# Variants of a minibinder against bacterial hypoxanthine phosphoribosyltransferase

Target, bacterial hypoxanthine phosphoribosyltransferase: MSENKRVSYNGLTFKPFIEASAIAQRVDDIAATMSSDYNGLRPLVICVLNGAAVFAVDMFRRLSIDAEITFIRLKSYEGTSSTGVVKQVVGLSEDIAGRDIIVVEDIIDTGTTISRLIDDLKAMNPASVKVATLLYKPEACRHDINPEYVGFTIPNKFIIGYGLDIDGLARNLPDIWVVDPQSCPDA

Starting minibinder: SEAEREYRRKWREFAQALADFLREMDAVFARGGDADEEERMMAVVRKYQGIFDALFKWFREYRERQ

Co-folded model of the target and the binder:
Amino acid sequence: MSENKRVSYNGLTFKPFIEASAIAQRVDDIAATMSSDYNGLRPLVICVLNGAAVFAVDMFRRLSIDAEITFIRLKSYEGTSSTGVVKQVVGLSEDIAGRDIIVVEDIIDTGTTISRLIDDLKAMNPASVKVATLLYKPEACRHDINPEYVGFTIPNKFIIGYGLDIDGLARNLPDIWVVDPQSCPDA
Amino acid sequence: SEAEREYRRKWREFAQALADFLREMDAVFARGGDADEEERMMAVVRKYQGIFDALFKWFREYRERQ
Repeated sequence: MSENKRVSYNGLTFKPFIEASAIAQRVDDIAATMSSDYNGLRPLVICVLNGAAVFAVDMFRRLSIDAEITFIRLKSYEGTSSTGVVKQVVGLSEDIAGRDIIVVEDIIDTGTTISRLIDDLKAMNPASVKVATLLYKPEACRHDINPEYVGFTIPNKFIIGYGLDIDGLARNLPDIWVVDPQSCPDA
Repeated sequence: SEAEREYRRKWREFAQALADFLREMDAVFARGGDADEEERMMAVVRKYQGIFDALFKWFREYRERQ
């Protein structure tokens, strides 16, 4: 893709960052590695909606092993409940005890949401819990999260495309784009 | 080639199914706040799970033929 290309959303301008061909190659590599790691097993892929859906489904269709996929949403619980993600998880209808779990996210930055989700899933006695993320911002992370499958390690910048959105827009872009610093007054 | 055309057609079906799934799911979450939200979400999941499973199978078989 051309360095001079720009797209604009909501008064911000974005420049090319990661090409669709590079994403496709990396997703191929992750799926091959995952298929090898779980050979002879039947992992349950848990996609955290909505942003991770593009990566999760694109990766899942490349797996060469038997696997299952399910989709969850993390929602704040109304009322007095202080329990974690299990009560706020929408869509997890099956018992995961004894299952090999792969949680799929689009991006891990602070790690707060995924850290709590991992803890809640582990309390349900799965055989294993691992994390796959398309994008990882280790400099922004405030938790000891070591995702087992990482598409790209990136700087702490605002990005869109390939499922990542700005106000519901740009999810359908095949490439990943980063905010152009010249369109930000703070730069 | 005919194989490339078939692949691109299936890829478009896949992309469309994913876009439709996200649109319907966004609509469920935007409405929010009613007692049936979880059931409406699960209805969308069930509707698209079969579609995705059929597409996943097709892509796996296509790869095996190549």

All structures were computed rather than measured, so every effect on binding is a prediction.

(1) E37W, M41Q and R60M were made in the starting binder, which served as the first reference. Binder E37 and R60 had formed salt bridges with target K75 and D66, respectively, and M41 had rested against target I72, R73 and V90. What the mutations produced was weaker predicted binding, and they were dropped. The variant could not be placed reliably on the target. Removing two charge pairs and making a nonpolar contact polar could each have contributed.

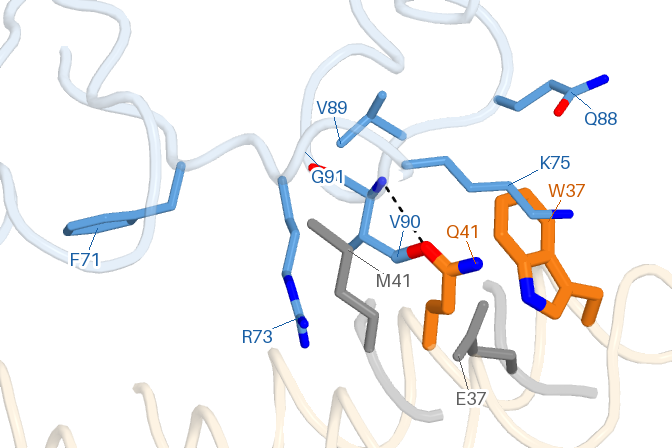
Binder M41Q and E37W near target R73, K75 and V90, with old side chains in gray, new ones in orange and target residues in blue. In every panel, a dashed line is a polar contact in that particular model; the text counts only contacts that most of the models share.

(2) F21I replaced a ring in binder helix 1 that had lain against target L49 and F71. The design was flagged for a predicted loss of affinity, and the reference stood. No dependable pose emerged. The shorter, branched isoleucine probably could not reproduce the fit of a flat phenyl ring against these two hydrophobic residues.

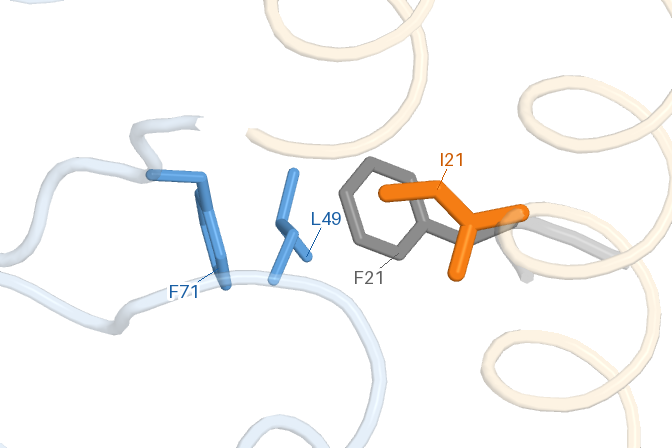
Binder F21I, overlaid on the earlier design's pose, with target L49 and F71.

(3) F14V, E37T, V45F and F52Q were combined. Binder F14 had contacted target V57 and R61, and E37 had paired with target K75. Binder F52 had leaned on target F71, which V45 only grazed. Where these mutations were made, predicted affinity slipped, and none was kept. The binding geometry was uncertain. Losing two aromatic contacts was a plausible cause, but could not be separated from the other changes.

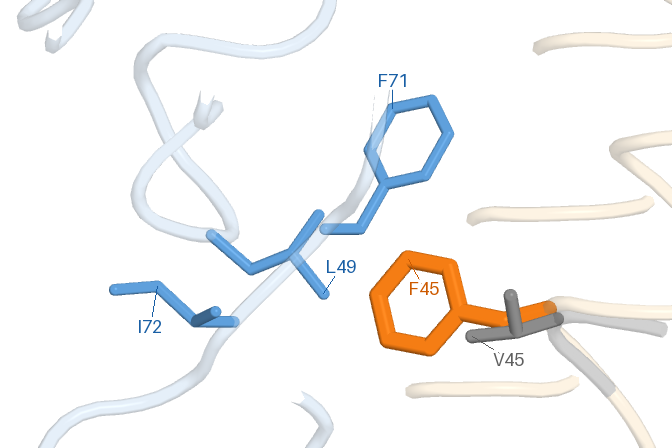
Binder V45F, overlaid on the earlier design's pose, with target L49, F71 and I72.

(4) L22T, D26N and F29W altered successive turns of helix 1. Binder L22 had touched target N50 and A53, D26 had hydrogen-bonded to target N50, and F29 had lain against target R73. Against the reference, modelled binding was weaker, and the design was set aside. Without a reliable pose, contacts could not explain the result.

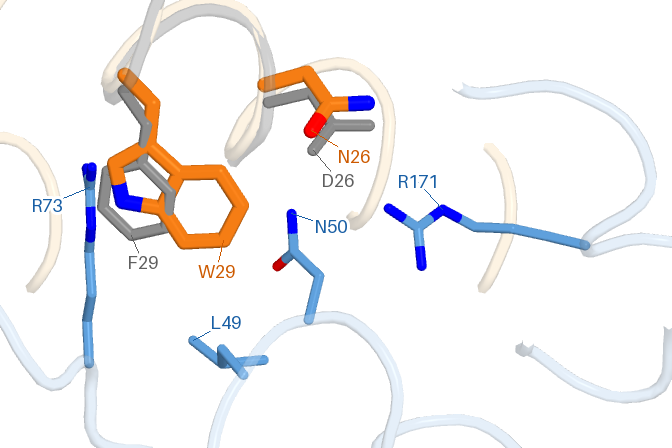
Binder F29W and D26N, overlaid on the earlier design's pose, with target L49, N50 and R73.

(5) W11V, E38Y and F59Y were made together. Binder W11 had rested on target R61, F59 had brushed the same arginine, and E38 had contacted target V90. The changes hurt predicted binding, so the starting design remained the reference. The model gave no trustworthy placement. Valine may have covered target R61 poorly, although either new tyrosine could also have been responsible.

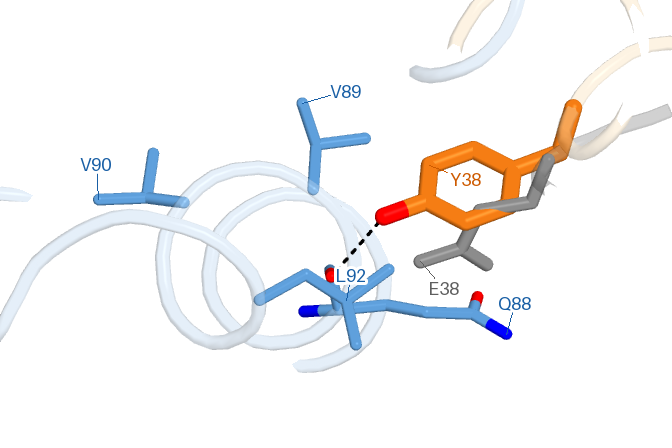
Binder E38Y with target Q88, V89, V90 and L92.

(6) F14L, M41F and Q49R involved both helices. Binder F14 had contacted target V57 and R61, M41 had met target I72, R73 and V90, and Q49 had hydrogen-bonded to the backbone of target I69. The combination produced far tighter predicted binding and became the reference. Binder L14 and R49 kept their predecessors' contacts, while F41 kept those of methionine and added target L49 and G91. The rigid ring may have filled this largely nonpolar patch more completely, though its contribution was not isolated.

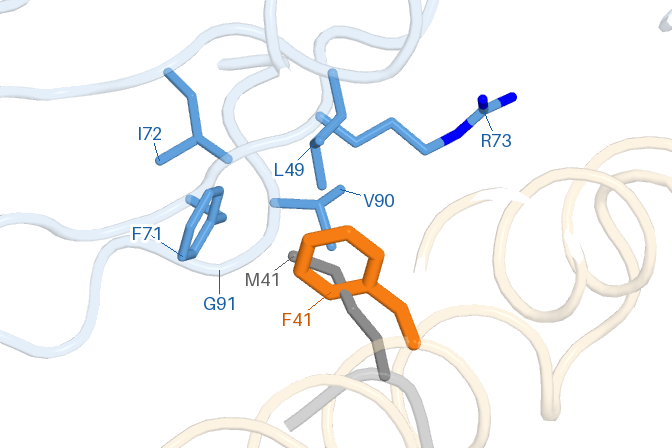
Binder M41F with target L49, I72, R73, V90 and G91.

(7) F56V changed a helix 2 residue that had touched target V57, F60, R61 and I69. The prediction flagged a large loss of affinity, and design 6 remained the reference. The variant had no reliable pose. Valine branches close to the backbone and is relatively unfavorable in helices, so its shape may have mattered more than its smaller size.

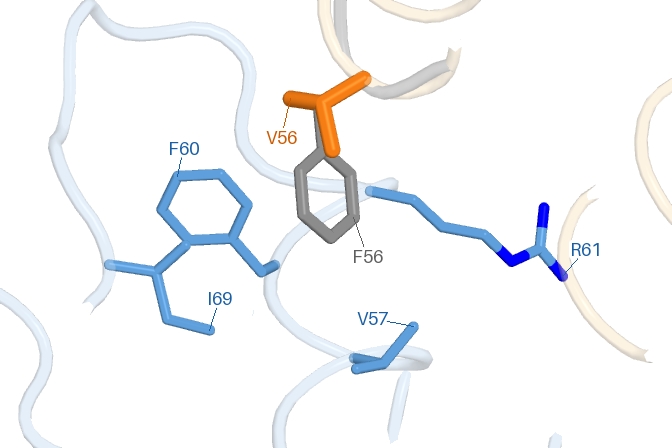
Binder F56V, overlaid on the earlier design's pose, with target V57, F60, R61 and I69.

(8) D53M replaced a helix 2 aspartate that had made no consistent contact with the target. With this mutation, predicted affinity climbed, and the design became the reference. Binder M53 lay against target F60. Elsewhere, binder V45 gained contact with target F71, F52 reached target V57, and R49 formed a salt bridge with target E94. Binder F56, F59 and R63 lost contacts with target I69, R61 and S64, respectively. A flexible nonpolar side chain probably suited the surface at target F60 better than a carboxylate did.

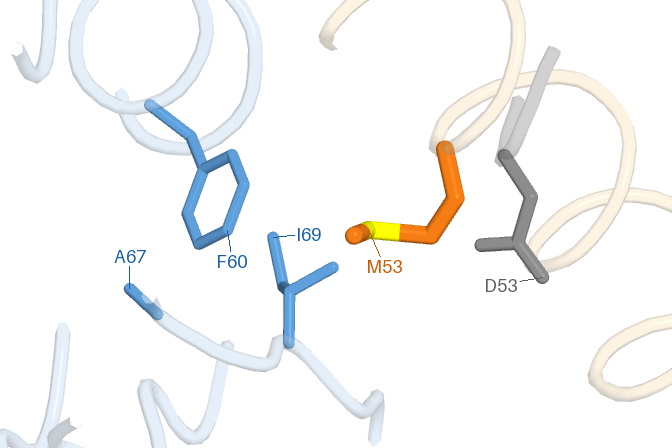
Binder D53M with target F60, A67 and I69.

(9) L18V, R49M and R60N were introduced together. Binder L18 had contacted target A53, V54 and V57, and R49 had bonded to target E94 and the I69 backbone. Binder R60 had paired with target D66 and hydrogen-bonded to the backbone of target S64 and I65. Relative to the reference, predicted binding was far weaker, and the mutations were discarded. Binder V18 no longer reached target A53, M49 touched target I69 and F71 without the polar bonds, and N60 had no steady partner. Binder V45, F52 and M53 each lost a contact too. The loss of both arginines' polar bonds, together with sparser packing, was the likely cause.

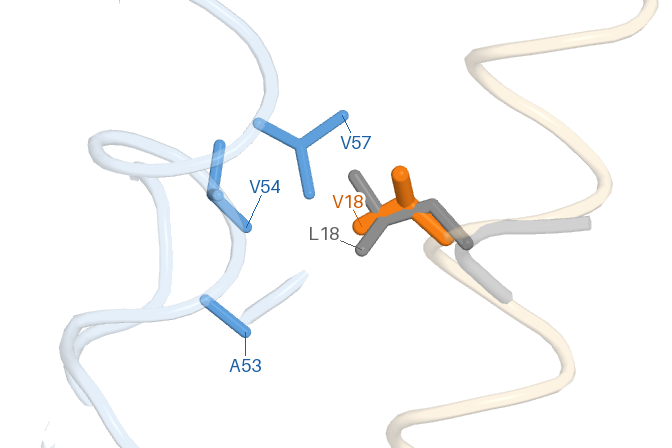
Binder L18V with target A53, V54 and V57.

(10) M25K, M42E and R63Q were combined. Binder M25 had touched target L49, and M42 target G91. Binder R63 had rested on target R62 and hydrogen-bonded to the backbone of target R61 and L63. The set registered as about neutral for predicted affinity and was not carried forward. Binder K25 still touched target L49 and hydrogen-bonded to target N50, which binder L22 and D26 released. Binder E42 only skimmed target G91 and S93, while Q63 bonded to the backbone of target R62. Gains elsewhere, including a salt bridge from binder R49 to target E68, may have offset the losses.

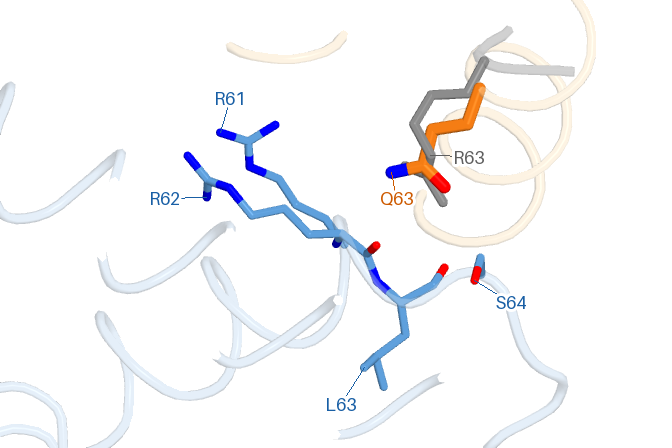
Binder R63Q with target R61, R62, L63 and S64.

(11) F56A removed the binder ring that, in design 8, had contacted target V57, F60 and R61. The change helped predicted binding, and this design became the reference. Binder A56 touched only target F60, but R49 gained a salt bridge with target E68, M53 also reached E68, and binder R60 settled against target S64. Small, helix-favoring alanine may have let helix 2 seat more favorably. The contrast with design 7 suggested that the difficulty there lay in valine's branching, since the ring was dispensable.

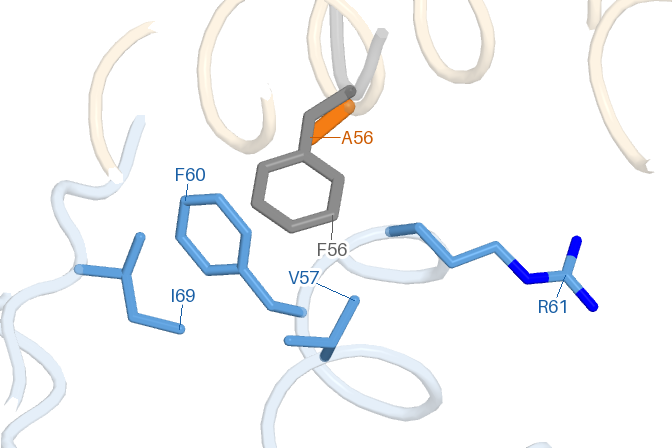
Binder F56A with target V57, F60, R61 and I69.

(12) L14Q, F21R and M42N were made together. Binder L14 had contacted target V57 and R61, F21 target L49 and F71, and M42 target G91 and S93. What resulted was far weaker predicted binding, and design 11 remained the reference. No credible placement was obtained. A charge beside target L49 and F71 would probably be costly to bury, although the two amides may have added to the loss.

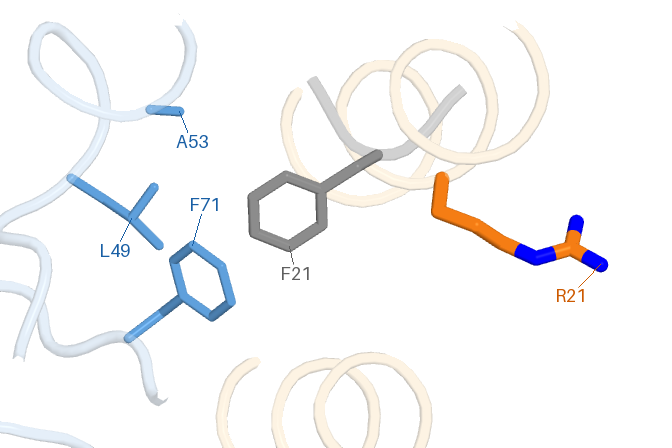
Binder F21R, overlaid on the earlier design's pose, with target L49, A53 and F71.

(13) F21Y added a hydroxyl to the binder ring that had lain against target L49 and F71. It was flagged for a large drop in predicted affinity and was not kept. Binder Y21 retained both contacts and also touched target A53. Binder L22 lost its own contact with A53, and R63 lost a hydrogen bond to the backbone of target R62. These modest shifts did not readily explain so large an effect. One possibility was that the hydroxyl sat in nonpolar surroundings without a hydrogen-bond partner.

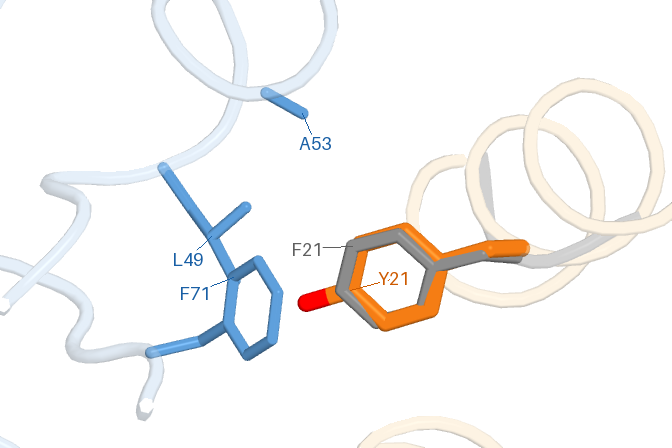
Binder F21Y with target L49, A53 and F71.

(14) W11K, R49N and M53K were combined. Binder W11 had rested on target R61, and M53 on target F60 and E68. Binder R49 had paired with target E68 and E94 and bonded to the I69 backbone. With these mutations, predicted affinity was roughly preserved, and the reference was unchanged. The binder, however, adopted a different pose. Its K11 had no steady contact, N49 hydrogen-bonded to target T70 and the F71 backbone, and K53 lay against target E94. The new arrangement apparently compensated for the old, so the result said little about these residues in the earlier pose.

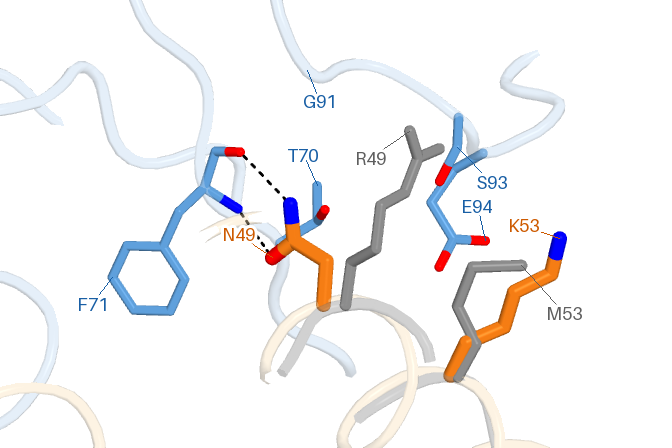
Binder R49N and M53K with target T70, F71 and E94, the old binder overlaid on the new pose.

(15) W11G, F52Y and R60Y were introduced together. Binder W11 had touched target R61, F52 had contacted target V57 and F71, and R60 had engaged target S64, I65 and D66. Compared with the reference, modelled binding was far weaker, and the design was dropped. Binder G11 made no steady contact, and Y52 kept both partners. Binder Y60 touched only target S64, giving up the D66 salt bridge and the I65 backbone hydrogen bond. Those losses, a helix-destabilizing glycine and a hydroxyl near a hydrophobic surface were all plausible contributors.

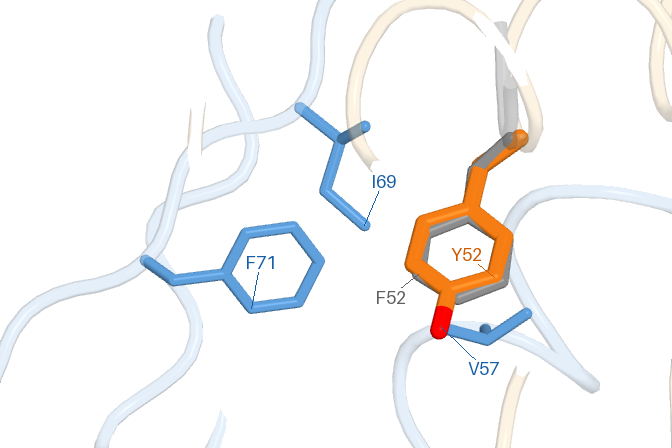
Binder F52Y with target V57, I69 and F71.

(16) M42H changed a helix 2 residue that had lain against target loop residues G91 and S93. The change was essentially neutral for predicted binding, and methionine was retained. Binder H42 made the same contacts, while F29 lost touch with target N50. This loop seemed to accept a polar ring about as readily as a nonpolar chain.

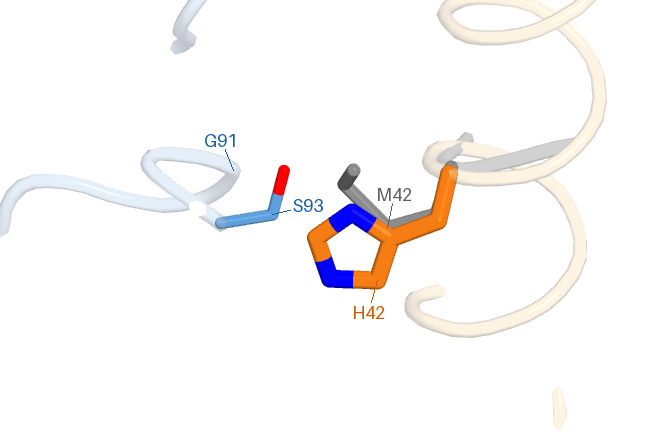
Binder M42H with target G91 and S93.

(17) W11D, L14Y, E37Y and Y48F were made together. Binder W11 had touched target R61, and L14 target V57 and R61. In the reference, binder E37 had paired with target R73, while Y48 had no consistent target contact. The mutations produced tighter predicted binding, and all were carried into a new reference. Binder D11 formed a salt bridge with target R61. Binder Y14 lay against target V57, D58 and R61, hydrogen-bonding to the D58 side chain and the backbone of V57 and D58. Binder Y37 only grazed the target, F48 had no steady partner, and L18 and L22 lost contact with target A53. The new polar bonds to the target helix probably outweighed the losses, although no mutation was tested alone.

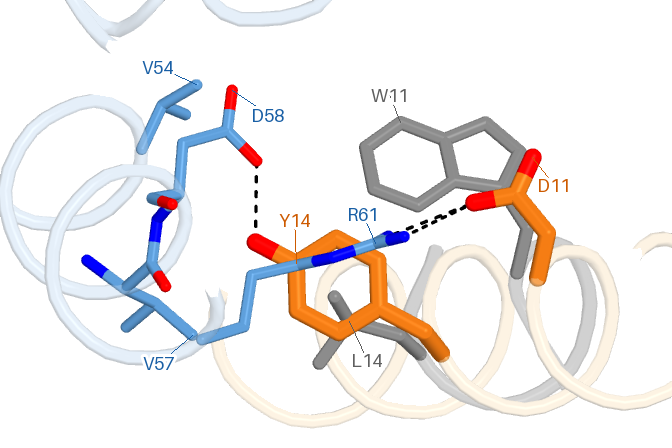
Binder L14Y and W11D with target V54, V57, D58 and R61.

(18) L22Q, Y37W, V45N and F52V were combined. Binder L22 had lightly touched target A53 and V54, and Y37 had brushed target R73, K75 and V90. Binder V45 and F52 had both contacted target F71, with F52 also reaching target V57. The prediction flagged a loss of affinity, and the reference stood. Binder Q22 remained marginal, W37 rested on target K75 and V90, and N45 hydrogen-bonded to the backbone of target F71. Binder V52 touched target V57, F60 and I69 but no longer F71, while F48 gained contact with target V57 and F71. The new contacts may not have repaid the loss of the ring at binder position 52 or the cost of burying an amide at 45.

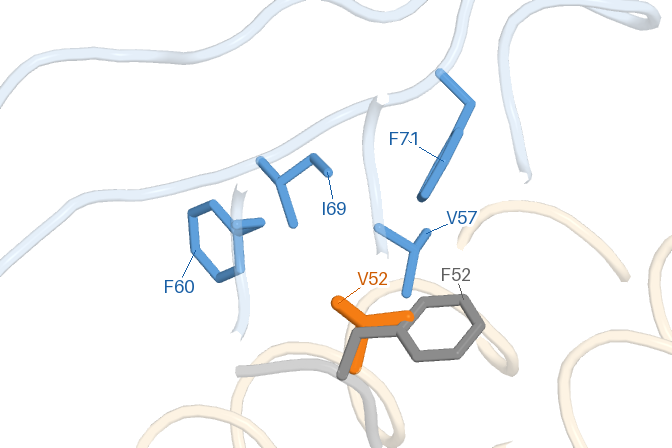
Binder F52V with target V57, F60, I69 and F71.

Design 17 was the best overall, with a confidently modelled interface and far better predicted binding than the start. It carried W11D, F14Y, E37Y, M41F, Y48F, Q49R, D53M and F56A.

Final sequence: SEAEREYRRKDREYAQALADFLREMDAVFARGGDADYEERFMAVVRKFRGIFMALAKWFREYRERQ

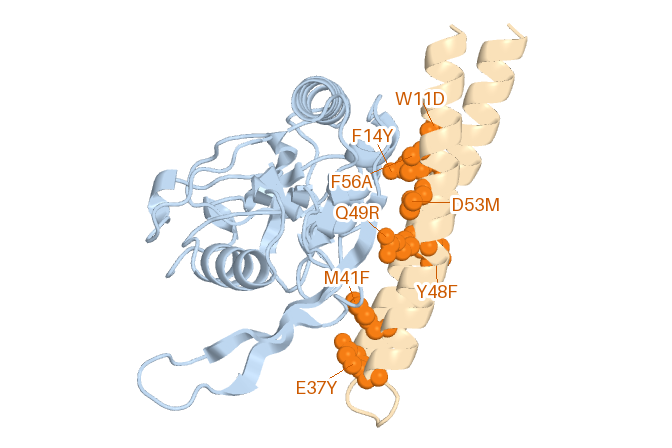
The whole final complex, with the target in pale blue, the binder in pale orange and side chains that differ from the start as orange spheres.

For this target, the predictions favored a nonpolar center bordered by polar bonds. Binder F21, F41, V45 and F52 covered the surface around target L49 and F71, and L18 met target V54 and V57. Beside target F60, single mutations supported methionine at binder position 53 and alanine at 56. Around this center, the favored design placed D11 against target R61, Y14 against target D58, R49 against target E68 and E94, and R60 against target D66. These polar choices, like F41, were supported only by combined mutations. Binder position 42 tolerated histidine. The predictions most directly disfavored isoleucine or tyrosine in place of binder F21, and valine at 56. Every design that replaced binder F52 or R60 also fared worse, though always alongside other mutations.